Mutating an antibody Fv against a bacterial immunity protein

The target is a bacterial Immunity protein 35 domain-containing protein: MSDCEKQLRDMCKQYAKEARAGDMRFYPLNYGDEEDHYEAYSIRYIIDGSGKYLGAKLMIAGGGPNVWVDTFEGEIQGFWGSDKCSFPIYDYEYIDDYWEEMYKCLS

The starting antibody Fv, with its heavy (H:) and light (L:) chains each numbered sequentially, is: VH: DVQLQESGPSLVKPSQTLSLTCSVTGDVVRLPLFSWIRKFPGNRLEYMGYVSYSGFTYYNPSLKSRISITRDTSKNQYYLDLNSVTTEDTATYYCANLKYGYWGQGTLVTVSA VL: DIVLTQSPATLSVTPGNSVSLSCRASQSVNKQLHWYQQKSHESPRLLIKFATTLNSGIPSRFSGSGSGTDFTLSINSVETEDFGMYFCQQLYDLPLTFGGGTKLEIK

Co-folded model of the target and the binder:
């Protein structure tokens, strides 16, 4: 395993552990003047043919390794050049619920 | 509801490849995080790995390069291949979706000469 | 790998009495812990998800508590259909791991 591939996997593994723990940085909720959450640099909604929300993909890290939260698959997905990895979240409904509400606000 | 059913041979010879199929029926619109688990004689459970709908995989390091998990989303089927089996691979094999707690009935595979 | 230690290994109980089963993790798994029941010749049945949430269709006499490293499955007023094996499973880190089980048997 290359050093870059190992770094990508370690990074994604850590994000997945945080998400599994219910870390509120994955649920962007503003309490007063402070925000402590992962910023979504790209947001992609997954919908069926009738426009029904199925999930979302949120890019939370970019520039070098790209890291996505995928609430349709229920996993953290990492990409760096030709290297890729994923780690399951399992307890990701809190993230999915937030982005489902964001989707509904668009329509 | 969702139903999972394992199928494949019940007897495999040492050094051969164990190949199992999991067929998924029912409401399958959103069924990610599909896994294979095995239960050894003596009730010890081992997580073998998973495959995502997008094709990402994870394999338990204890199985290393012997394991391959694949899927055919058009058939709603998931496959397990375990290479170079020994008698220590004798177990009941389950497919499962661990998020929702859906488990197949299990299939006993005996590895014996 | 995260080791889950279940105690006791065997628990004998008279129907109508209440019991508690213990699962201890070698490191924190937050609330990422499932409880299963498995009777002879059956597949595992998910009882409690994420430490405390009763799974759909499971009788309310089952409950789960704990977080971090110490978890408890409680069965209030055990019924004859409850005898069998009980396993805990962590979903915090890969590979996912299972406890060795507690056998619940008639006294």
């Amino acid at each position: 395993m290359s050093d870059c591939e190992k770094q990508l996997r370690d990074m994604c593994k850590q994000y997945a552990k945080e998400a599994r723990a219910g870390d509120m940085r994955f649920y962007p909720l503003n309490y007063g003047d402070e925000e402590d959450h992962y910023e979504a640099y790209s947001i992609r909604y997954i919908i069926d043919g009738s426009g029904k929300y199925l999930g979302a993909k949120l890019m939370i890290a970019g520039g070098g390794p790209n890291v996505w939260v995928d609430t349709f698959e229920g996993e953290i997905q990492g990409f760096w050049g030709s290297d890729k990895c994923s780690f399951p979240i399992y307890d990701y409904e809190y993230i999915d619920d937030y982005w489902e509400e964001m989707y509904k606000c668009l329509s | 509801d969702v139903q999972l059913q394992e199928s494949g041979p019940s007897l495999v010879k040492p050094s051969q490849t164990l190949s199992l199929t999991c067929s998924v029926t029912g409401d399958v619109v959103r069924l990610p995080l599909f896994s294979w688990i095995r239960k050894f004689p003596g009730n010890r459970l081992e997580y073998m790995g998973y495959v995502s709908y997008s094709g990402f995989t994870y394999y338990n390091p204890s199985l290393k390069s012997r394991i391959s998990i694949t899927r055919d989303t058009s058939k709603n089927q998931y496959y397990l291949d375990l290479n170079s089996v020994t008698t220590e691979d004798t177990a009941t094999y389950y497919c499962a979706n661990l998020k929702y707690g859906y488990w197949g009935q299990g299939t006993l595979v005996t590895v014996s000469a | 790998d995260i080791v889950l230690t279940q105690s006791p290994a065997t628990l004998s109980v008279t129907p109508g009495n209440s019991v508690s089963l213990s699962c201890r993790a070698s490191q924190s798994v937050n609330k990422q812990l499932h409880w299963y029941q498995q009777k002879s010749h059956e597949s595992p049945r998910l009882l409690i998800k994420f430490a405390t949430t009763l799974n759909s269709g499971i009788p309310s006499r089952f409950s789960g508590s704990g977080s971090g490293t110490d978890f408890t499955l409680s069965i209030n007023s055990v019924e004859t259909e409850d005898f069998g094996m009980y396993f805990c499973q962590q979903l915090y880190d890969l590979p996912l791991t299972f406890g060795g089980g507690t056998k619940l048997e008639i006294k």

Every structure and binding outcome here is computed, and none is measured.

The first variant is H:F56K/L:L96M. In the starting design, H:Phe56 in CDR-H2 lies across target Gln77, Phe79, Lys84, Cys85 and Ser86, while L:Leu96 in CDR-L3 touches target Tyr90. Introducing the pair sharply decreases predicted affinity, and no reliable bound structure emerges. Replacing an aromatic ring with a positive charge beside target Lys84 is a plausible cause, although the methionine may contribute.

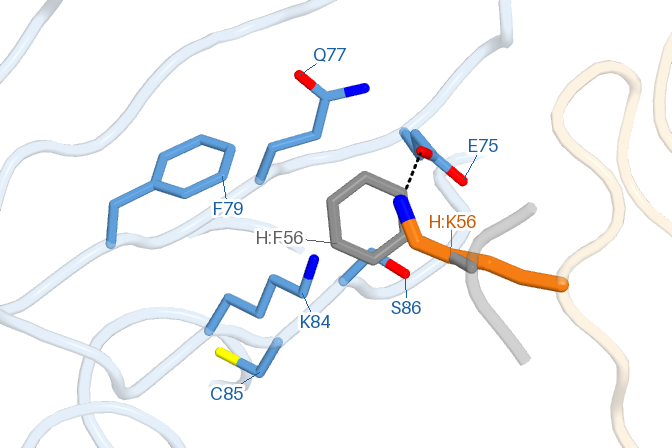
H:F56K near target Phe79, Lys84 and Ser86, with the old side chain in gray, the new one in orange and target residues in blue. Only one of the repeated predictions is pictured each time, with dashes for its possible hydrogen bonds; only those that persist from model to model count as bonds in the text.

Next comes H:L33A/H:F56R/L:Q32Y/L:L94I. Besides H:Phe56, it replaces H:Leu33, which touches target Pro88 and Tyr90; L:Gln32, which hydrogen-bonds to the backbone of target Arg20; and L:Leu94, which rests on target Phe87 and Pro88. This variant shows much poorer predicted binding than the start, and its placement is uncertain. H:56 again becomes positive, but with so many changes the blame cannot be assigned.

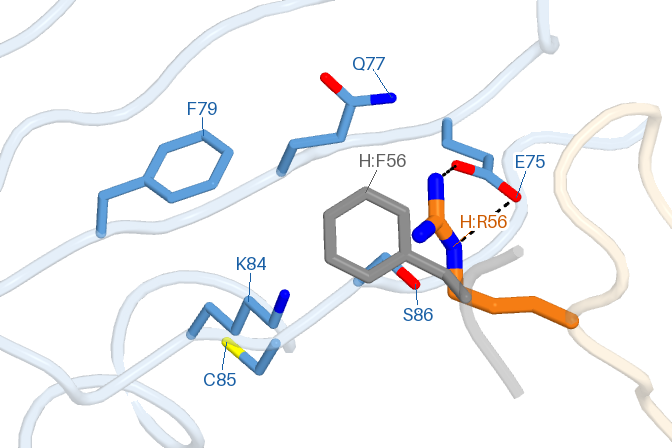
H:F56R beside target Gln77, Phe79, Lys84 and Ser86.

L:F50E changes a CDR-L2 ring that lies against target Tyr90 and Asp91. With this mutation, the binder is expected to bind less readily, so the starting design stays. The new contacts cannot be modelled reliably, but glutamate probably gives up aromatic packing while bringing a negative charge close to the target's aspartate.

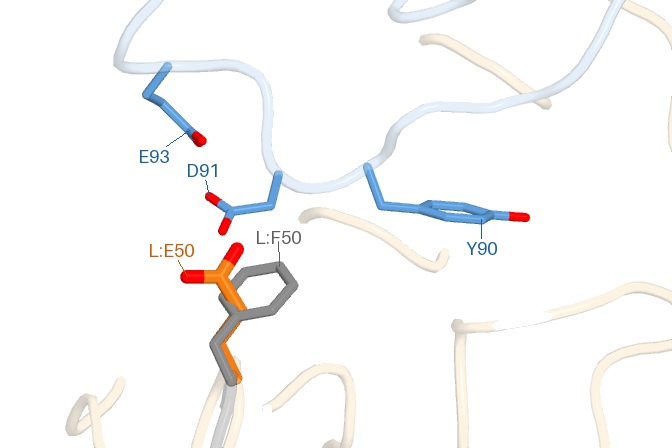
L:F50E with target Tyr90, Asp91 and Glu93.

H:K99R/L:L94S alters both CDR3 loops. H:Lys99 hydrogen-bonds to the backbone of target Tyr90 and leans on target Tyr92, while L:Leu94 covers target Phe87 and Pro88. When it comes to this pair, predicted binding gets better, making it the best design so far.

H:Arg99 keeps the lysine's contacts and adds a salt bridge to target Glu93. L:Ser94 still touches target Phe87 and hydrogen-bonds to target Arg20 and, through its own backbone, target Lys13. Elsewhere, H:Tyr50 gains a bond to the backbone of target Ser86 and H:Tyr58 meets target Phe87, while H:Leu33 leaves target Tyr90. Both new residues seem to suit their charged surroundings, and either could drive the gain.

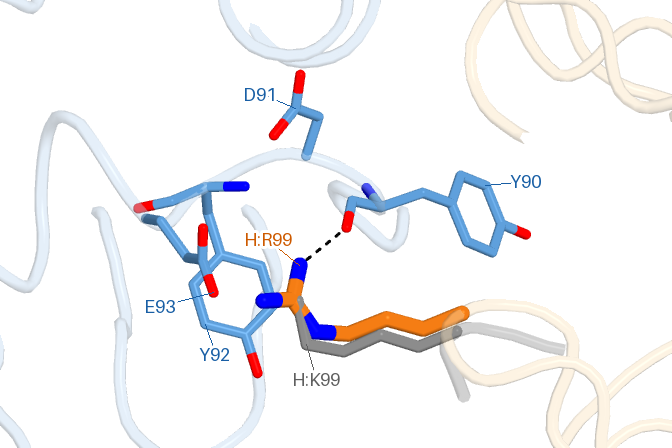
H:K99R with target Tyr90, Asp91, Tyr92 and Glu93.

Built on that design is H:Y53V/L:F50K/L:L91F/L:D93S. The backbone of H:Tyr53 bonds to target Glu73, L:Phe50 and L:Leu91 both touch target Tyr90, and L:Asp93 now forms a salt bridge with target Lys13. The prediction flags this variant as probably far looser than the best design so far, with no dependable binding geometry. Disturbing the packing around target Tyr90 while deleting a salt bridge could explain it.

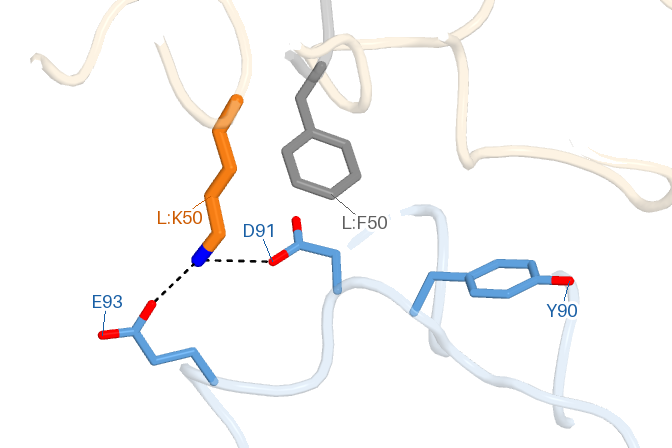
L:F50K beside target Tyr90, Asp91 and Glu93.

H:Y50F/H:S52N/L:L91F/L:D93E revisits L:Leu91 and L:Asp93. It also changes H:Tyr50, which hydrogen-bonds to target Glu75 and Ser86, and H:Ser52, which only grazes target Glu73 and Glu75. For this variant, the modelled interface binds much worse, and its structure is unresolved. Phenylalanine lacks the hydroxyl that tyrosine uses for hydrogen bonding, and the other mutations all add bulk, so lost bonds and crowding are both candidates.

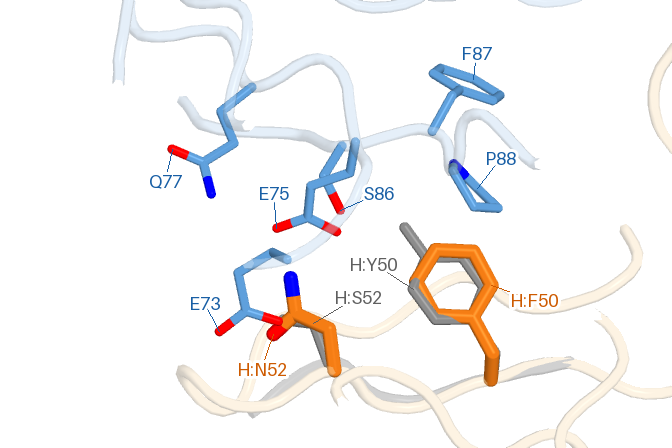
H:Y50F/H:S52N laid onto the earlier design's pose, near target Glu73, Glu75 and Ser86.

H:F56Y/L:Y92H swaps rings for rings. H:Phe56 covers the patch around target Phe79, while L:Tyr92 lies along target Lys17 and bonds through its backbone to target Arg20. Introducing these mutations decreases computed affinity. Both new rings keep most of the old contacts, but target Cys85 slips away from H:56, target Pro88 from H:Leu33 and target Ala21 from L:Asn30. L:Ser94 also loses its bond to target Arg20. The scattered losses suggest a small shift in how the antibody sits.

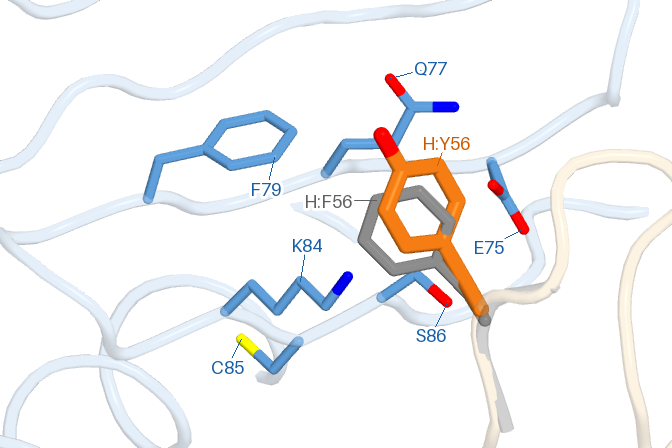
H:F56Y with target Gln77, Phe79, Lys84, Cys85 and Ser86.

H:R30F/H:Y50L replaces two polar side chains. H:Arg30 in CDR-H1 pairs with target Asp96 and bonds to the backbone of target Leu54, and H:Tyr50 bonds to target Glu75 and Ser86. The variant shows far poorer predicted binding and cannot be placed convincingly. Neither new side chain can make those bonds, which is the likely problem.

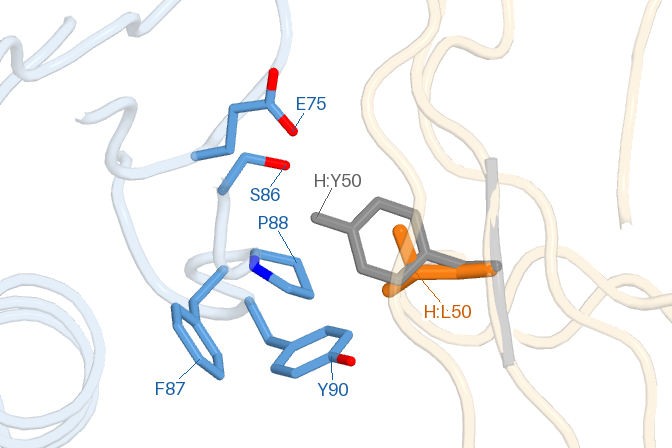
H:Y50L laid onto the earlier design's pose, near target Glu75, Ser86 and Pro88.

In H:R99M/L:D93P, the outgoing residues form salt bridges to target Glu93 and Lys13, respectively. The binder is now predicted to bind much less readily, and there is no trustworthy complex to inspect. Losing both charges probably hurts, and proline may also distort the CDR-L3 backbone.

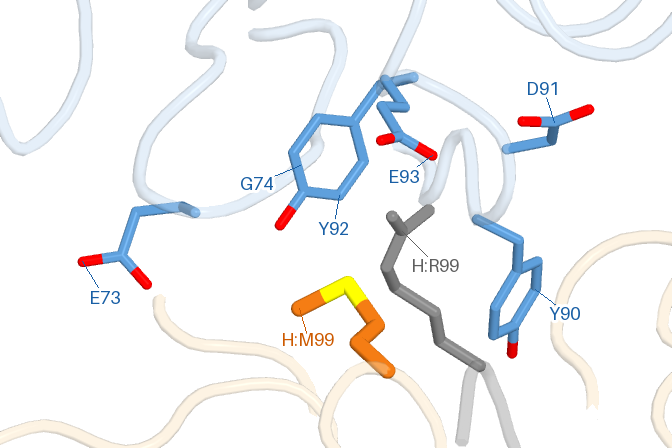
H:R99M among target Tyr90, Asp91, Tyr92 and Glu93.

H:F56Y now appears alone, adding a hydroxyl to the ring that spans target Gln77, Phe79 and Lys84 through Ser86. With this single mutation, predicted binding gets worse. The tyrosine loses touch with target Gln77 and Cys85, and L:Ser94 comes off target Phe87. In this background, the hydroxyl seems to displace the ring without earning a hydrogen bond in return.

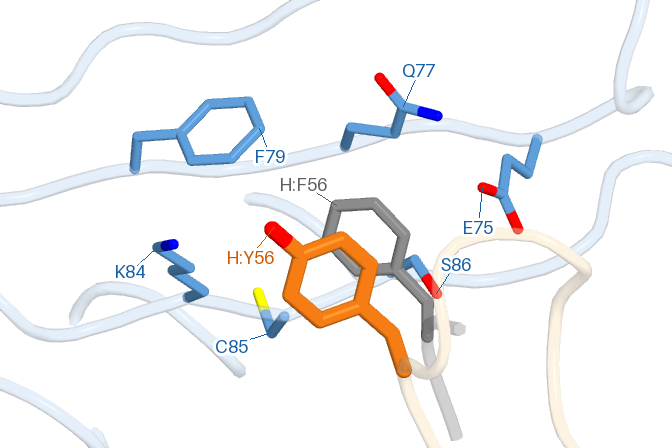
H:F56Y against target Gln77, Phe79, Cys85 and Ser86.

L:Y92R replaces the tyrosine that rests on target Lys17 and bonds through its backbone to target Arg20. It is flagged as probably much looser than the best design so far, and the prediction settles on no clear arrangement. Repulsion is a reasonable inference: a neutral ring can lie along a lysine's hydrocarbon stem, whereas arginine adds positive charge to an already positive stretch of helix.

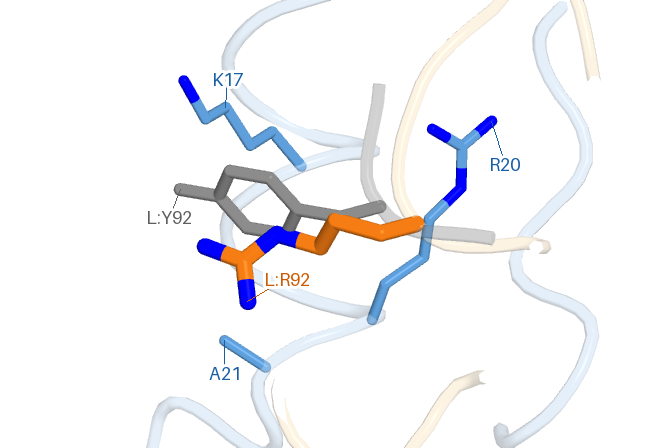
L:Y92R with target Lys17, Arg20 and Ala21.

H:Y50L/L:N30A/L:D93E/L:S94Q again changes the tyrosine that bonds to target Glu75 and Ser86. On the light chain, L:Asn30 touches target Ala21, L:Asp93 pairs with target Lys13, and L:Ser94 bonds to target Lys13 and Arg20. For this variant, the interface is computed to bind far worse, leaving its contacts unknown. Every replacement of H:Tyr50 so far has accompanied a large loss, which hints at its importance without isolating it.

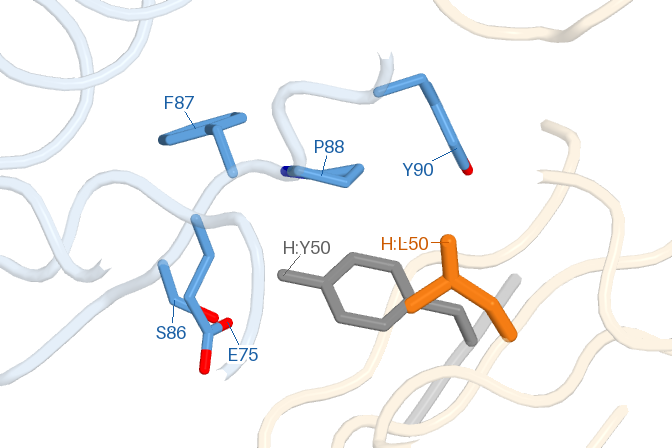
H:Y50L beside target Glu75, Ser86, Phe87 and Pro88.

L:L91H puts a polar ring in place of a leucine that touches target Tyr90. Introducing it greatly decreases predicted affinity. Yet the histidine keeps that contact and hydrogen-bonds to target Asp91, and H:Ser52 and H:Arg99 gain bonds too. Against this, L:Phe50 leaves target Tyr90, L:Asn30 leaves target Ala21, and H:Tyr50 loses its bond to the backbone of target Ser86. These contacts do not explain so large a drop, though burying a polar group may be costly here.

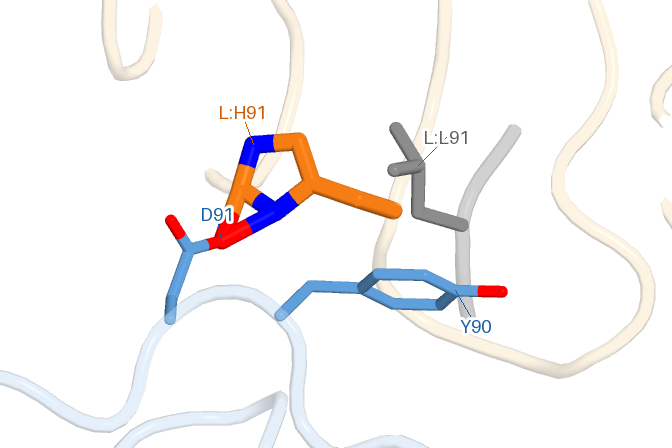
L:L91H with target Tyr90 and Asp91.

H:P32D/H:Y53W/H:R99K/L:L91Q changes H:Pro32 and H:Tyr53, both in contact with target Glu73, along with the arginine paired with target Glu93 and the leucine on target Tyr90. The variant shows much poorer computed binding and yields no credible complex. Aspartate may repel target Glu73, and L:91 again turns polar, but the individual effects cannot be separated.

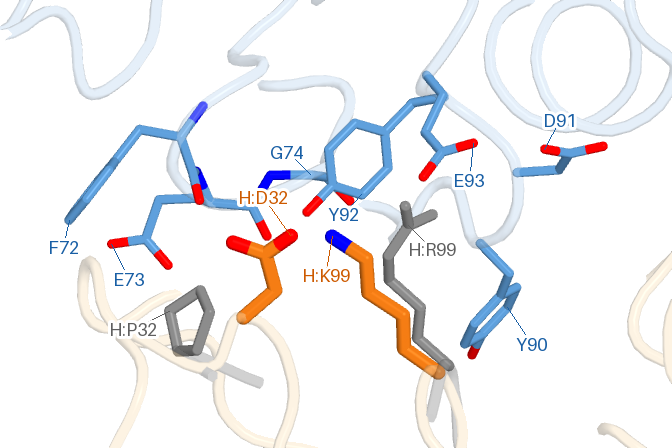
H:R99K/H:P32D laid onto the earlier design's pose, near target Phe72, Glu73, Tyr90 and Glu93.

L:L96V shortens another leucine that touches target Tyr90. The binder is now expected to bind more readily, and the mutation joins H:K99R/L:L94S in the best design so far. Valine keeps the contact, and the changes appear across the interface in CDR-H2. H:Ser52 bonds to target Glu75, H:Phe56 reaches the same glutamate, and the H:Thr57 backbone bonds to target Ser86, while H:Tyr50 gives up its bond to that serine's backbone. A smaller, still hydrophobic side chain may let the heavy chain settle closer.

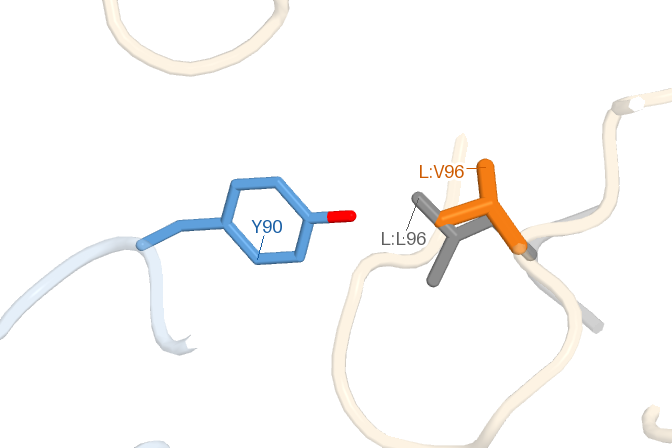
L:L96V next to target Tyr90.

H:L31I/H:L33Q/H:F56Y/L:N30Y follows. H:Leu31 has no lasting contact with the target, H:Leu33 touches target Pro88 and Tyr90, H:Phe56 covers target Glu75, Gln77, Phe79 and Ser86, and L:Asn30 meets target Ala21. When it comes to this combination, predicted binding gets better, and all four mutations are carried forward.

H:Gln33 trades the leucine's packing for hydrogen bonds to the backbone of target Glu73 and Gly74. Both new tyrosines keep their predecessors' partners, and H:Ile31 still makes no steady contact. H:Arg99 engages target Tyr90 and Tyr92 more fully and H:Tyr50 reaches target Phe87, while H:Arg30 leaves target Phe72. The glutamine's bonds are a tempting explanation, but nothing isolates them. H:F56Y, unfavorable alone earlier, may suit this background or simply be outweighed.

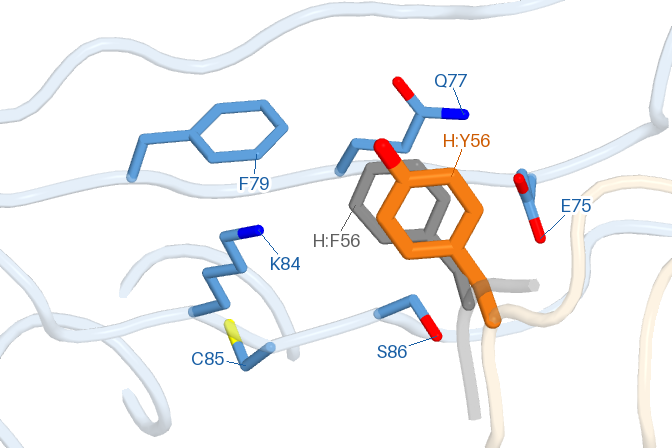
H:F56Y with target Glu75, Gln77, Phe79 and Ser86.

L:Y92F removes the hydroxyl from a ring that now touches target Lys17 and Ala21. The prediction flags it as probably indistinguishable from the best design so far, which keeps its tyrosine. Phenylalanine preserves the packing and the backbone bond to target Arg20, suggesting that the hydroxyl adds little.

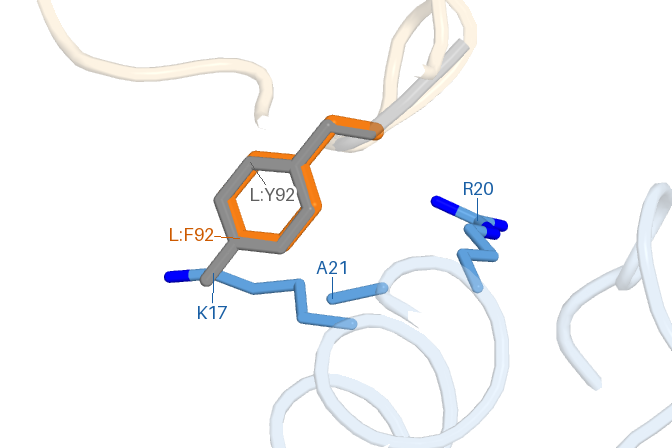
L:Y92F beside target Lys17, Arg20 and Ala21.

H:S54K/L:S94L replaces two serines: H:Ser54, which hydrogen-bonds to target Glu73, and L:Ser94, which bonds to target Lys13 and Arg20. For this variant, the modelled interface binds worse, and it is set aside. H:Lys54 merely rests on target Glu73 and sits near the like charge of target Lys57, while L:Leu94 touches only target Pro88. H:Arg30 gains a salt bridge to target Glu73, but H:Ser52 and H:Tyr56 lose target Glu75. The lost bonds and added repulsion probably outweigh the gains.

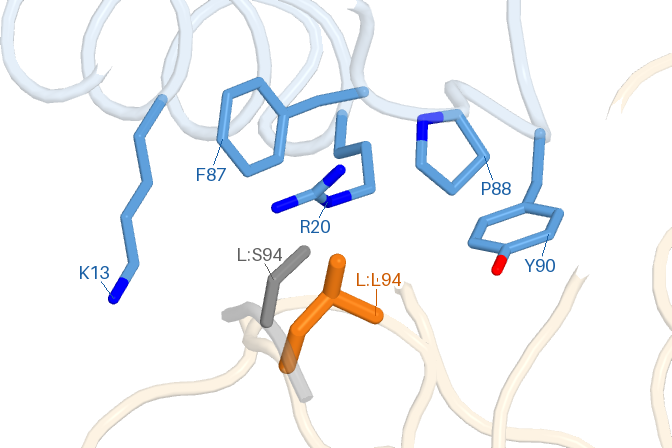
L:S94L among target Lys13, Arg20, Phe87 and Pro88.

The best design overall carries H:L31I/H:L33Q/H:F56Y/H:K99R/L:N30Y/L:L94S/L:L96V and is predicted to bind far better than the start, with a confidently modelled interface. Its sequence is: VH: DVQLQESGPSLVKPSQTLSLTCSVTGDVVRIPQFSWIRKFPGNRLEYMGYVSYSGYTYYNPSLKSRISITRDTSKNQYYLDLNSVTTEDTATYYCANLRYGYWGQGTLVTVSA VL: DIVLTQSPATLSVTPGNSVSLSCRASQSVYKQLHWYQQKSHESPRLLIKFATTLNSGIPSRFSGSGSGTDFTLSINSVETEDFGMYFCQQLYDSPVTFGGGTKLEIK

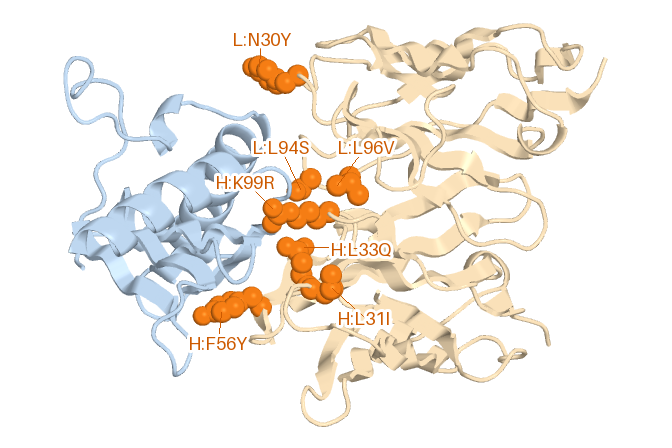
The whole final complex, with the target in pale blue, the binder in pale orange and side chains that differ from the start as orange spheres.

The predictions favor a binder that surrounds target Tyr90 with nonpolar side chains: phenylalanine at L:50, leucine at L:91 and H:98, and the smaller valine at L:96. Around that core they favor complementary charges, with H:Arg99 facing target Glu93 and L:Asp93 facing target Lys13. Along the target's basic helix, they favor a neutral ring at L:92, either tyrosine or phenylalanine, and a small hydrogen-bonding residue at L:94.

Against target Glu73 through Glu75, the favored design offers hydrogen-bonding groups from H:Gln33, H:Tyr50, H:Ser52 and H:Ser54, and it keeps an aromatic ring at H:56 over target Phe79. These preferences, like those at H:99, L:93 and L:94, rest largely on combined mutations and are less certain.

The clearest things to avoid, according to the single-mutation predictions, are an acid at L:50, arginine at L:92 and histidine at L:91, even though that histidine makes a new hydrogen bond. The combined variants also argue against positive charge at H:54 or H:56, and against losing the hydroxyl of H:Tyr50.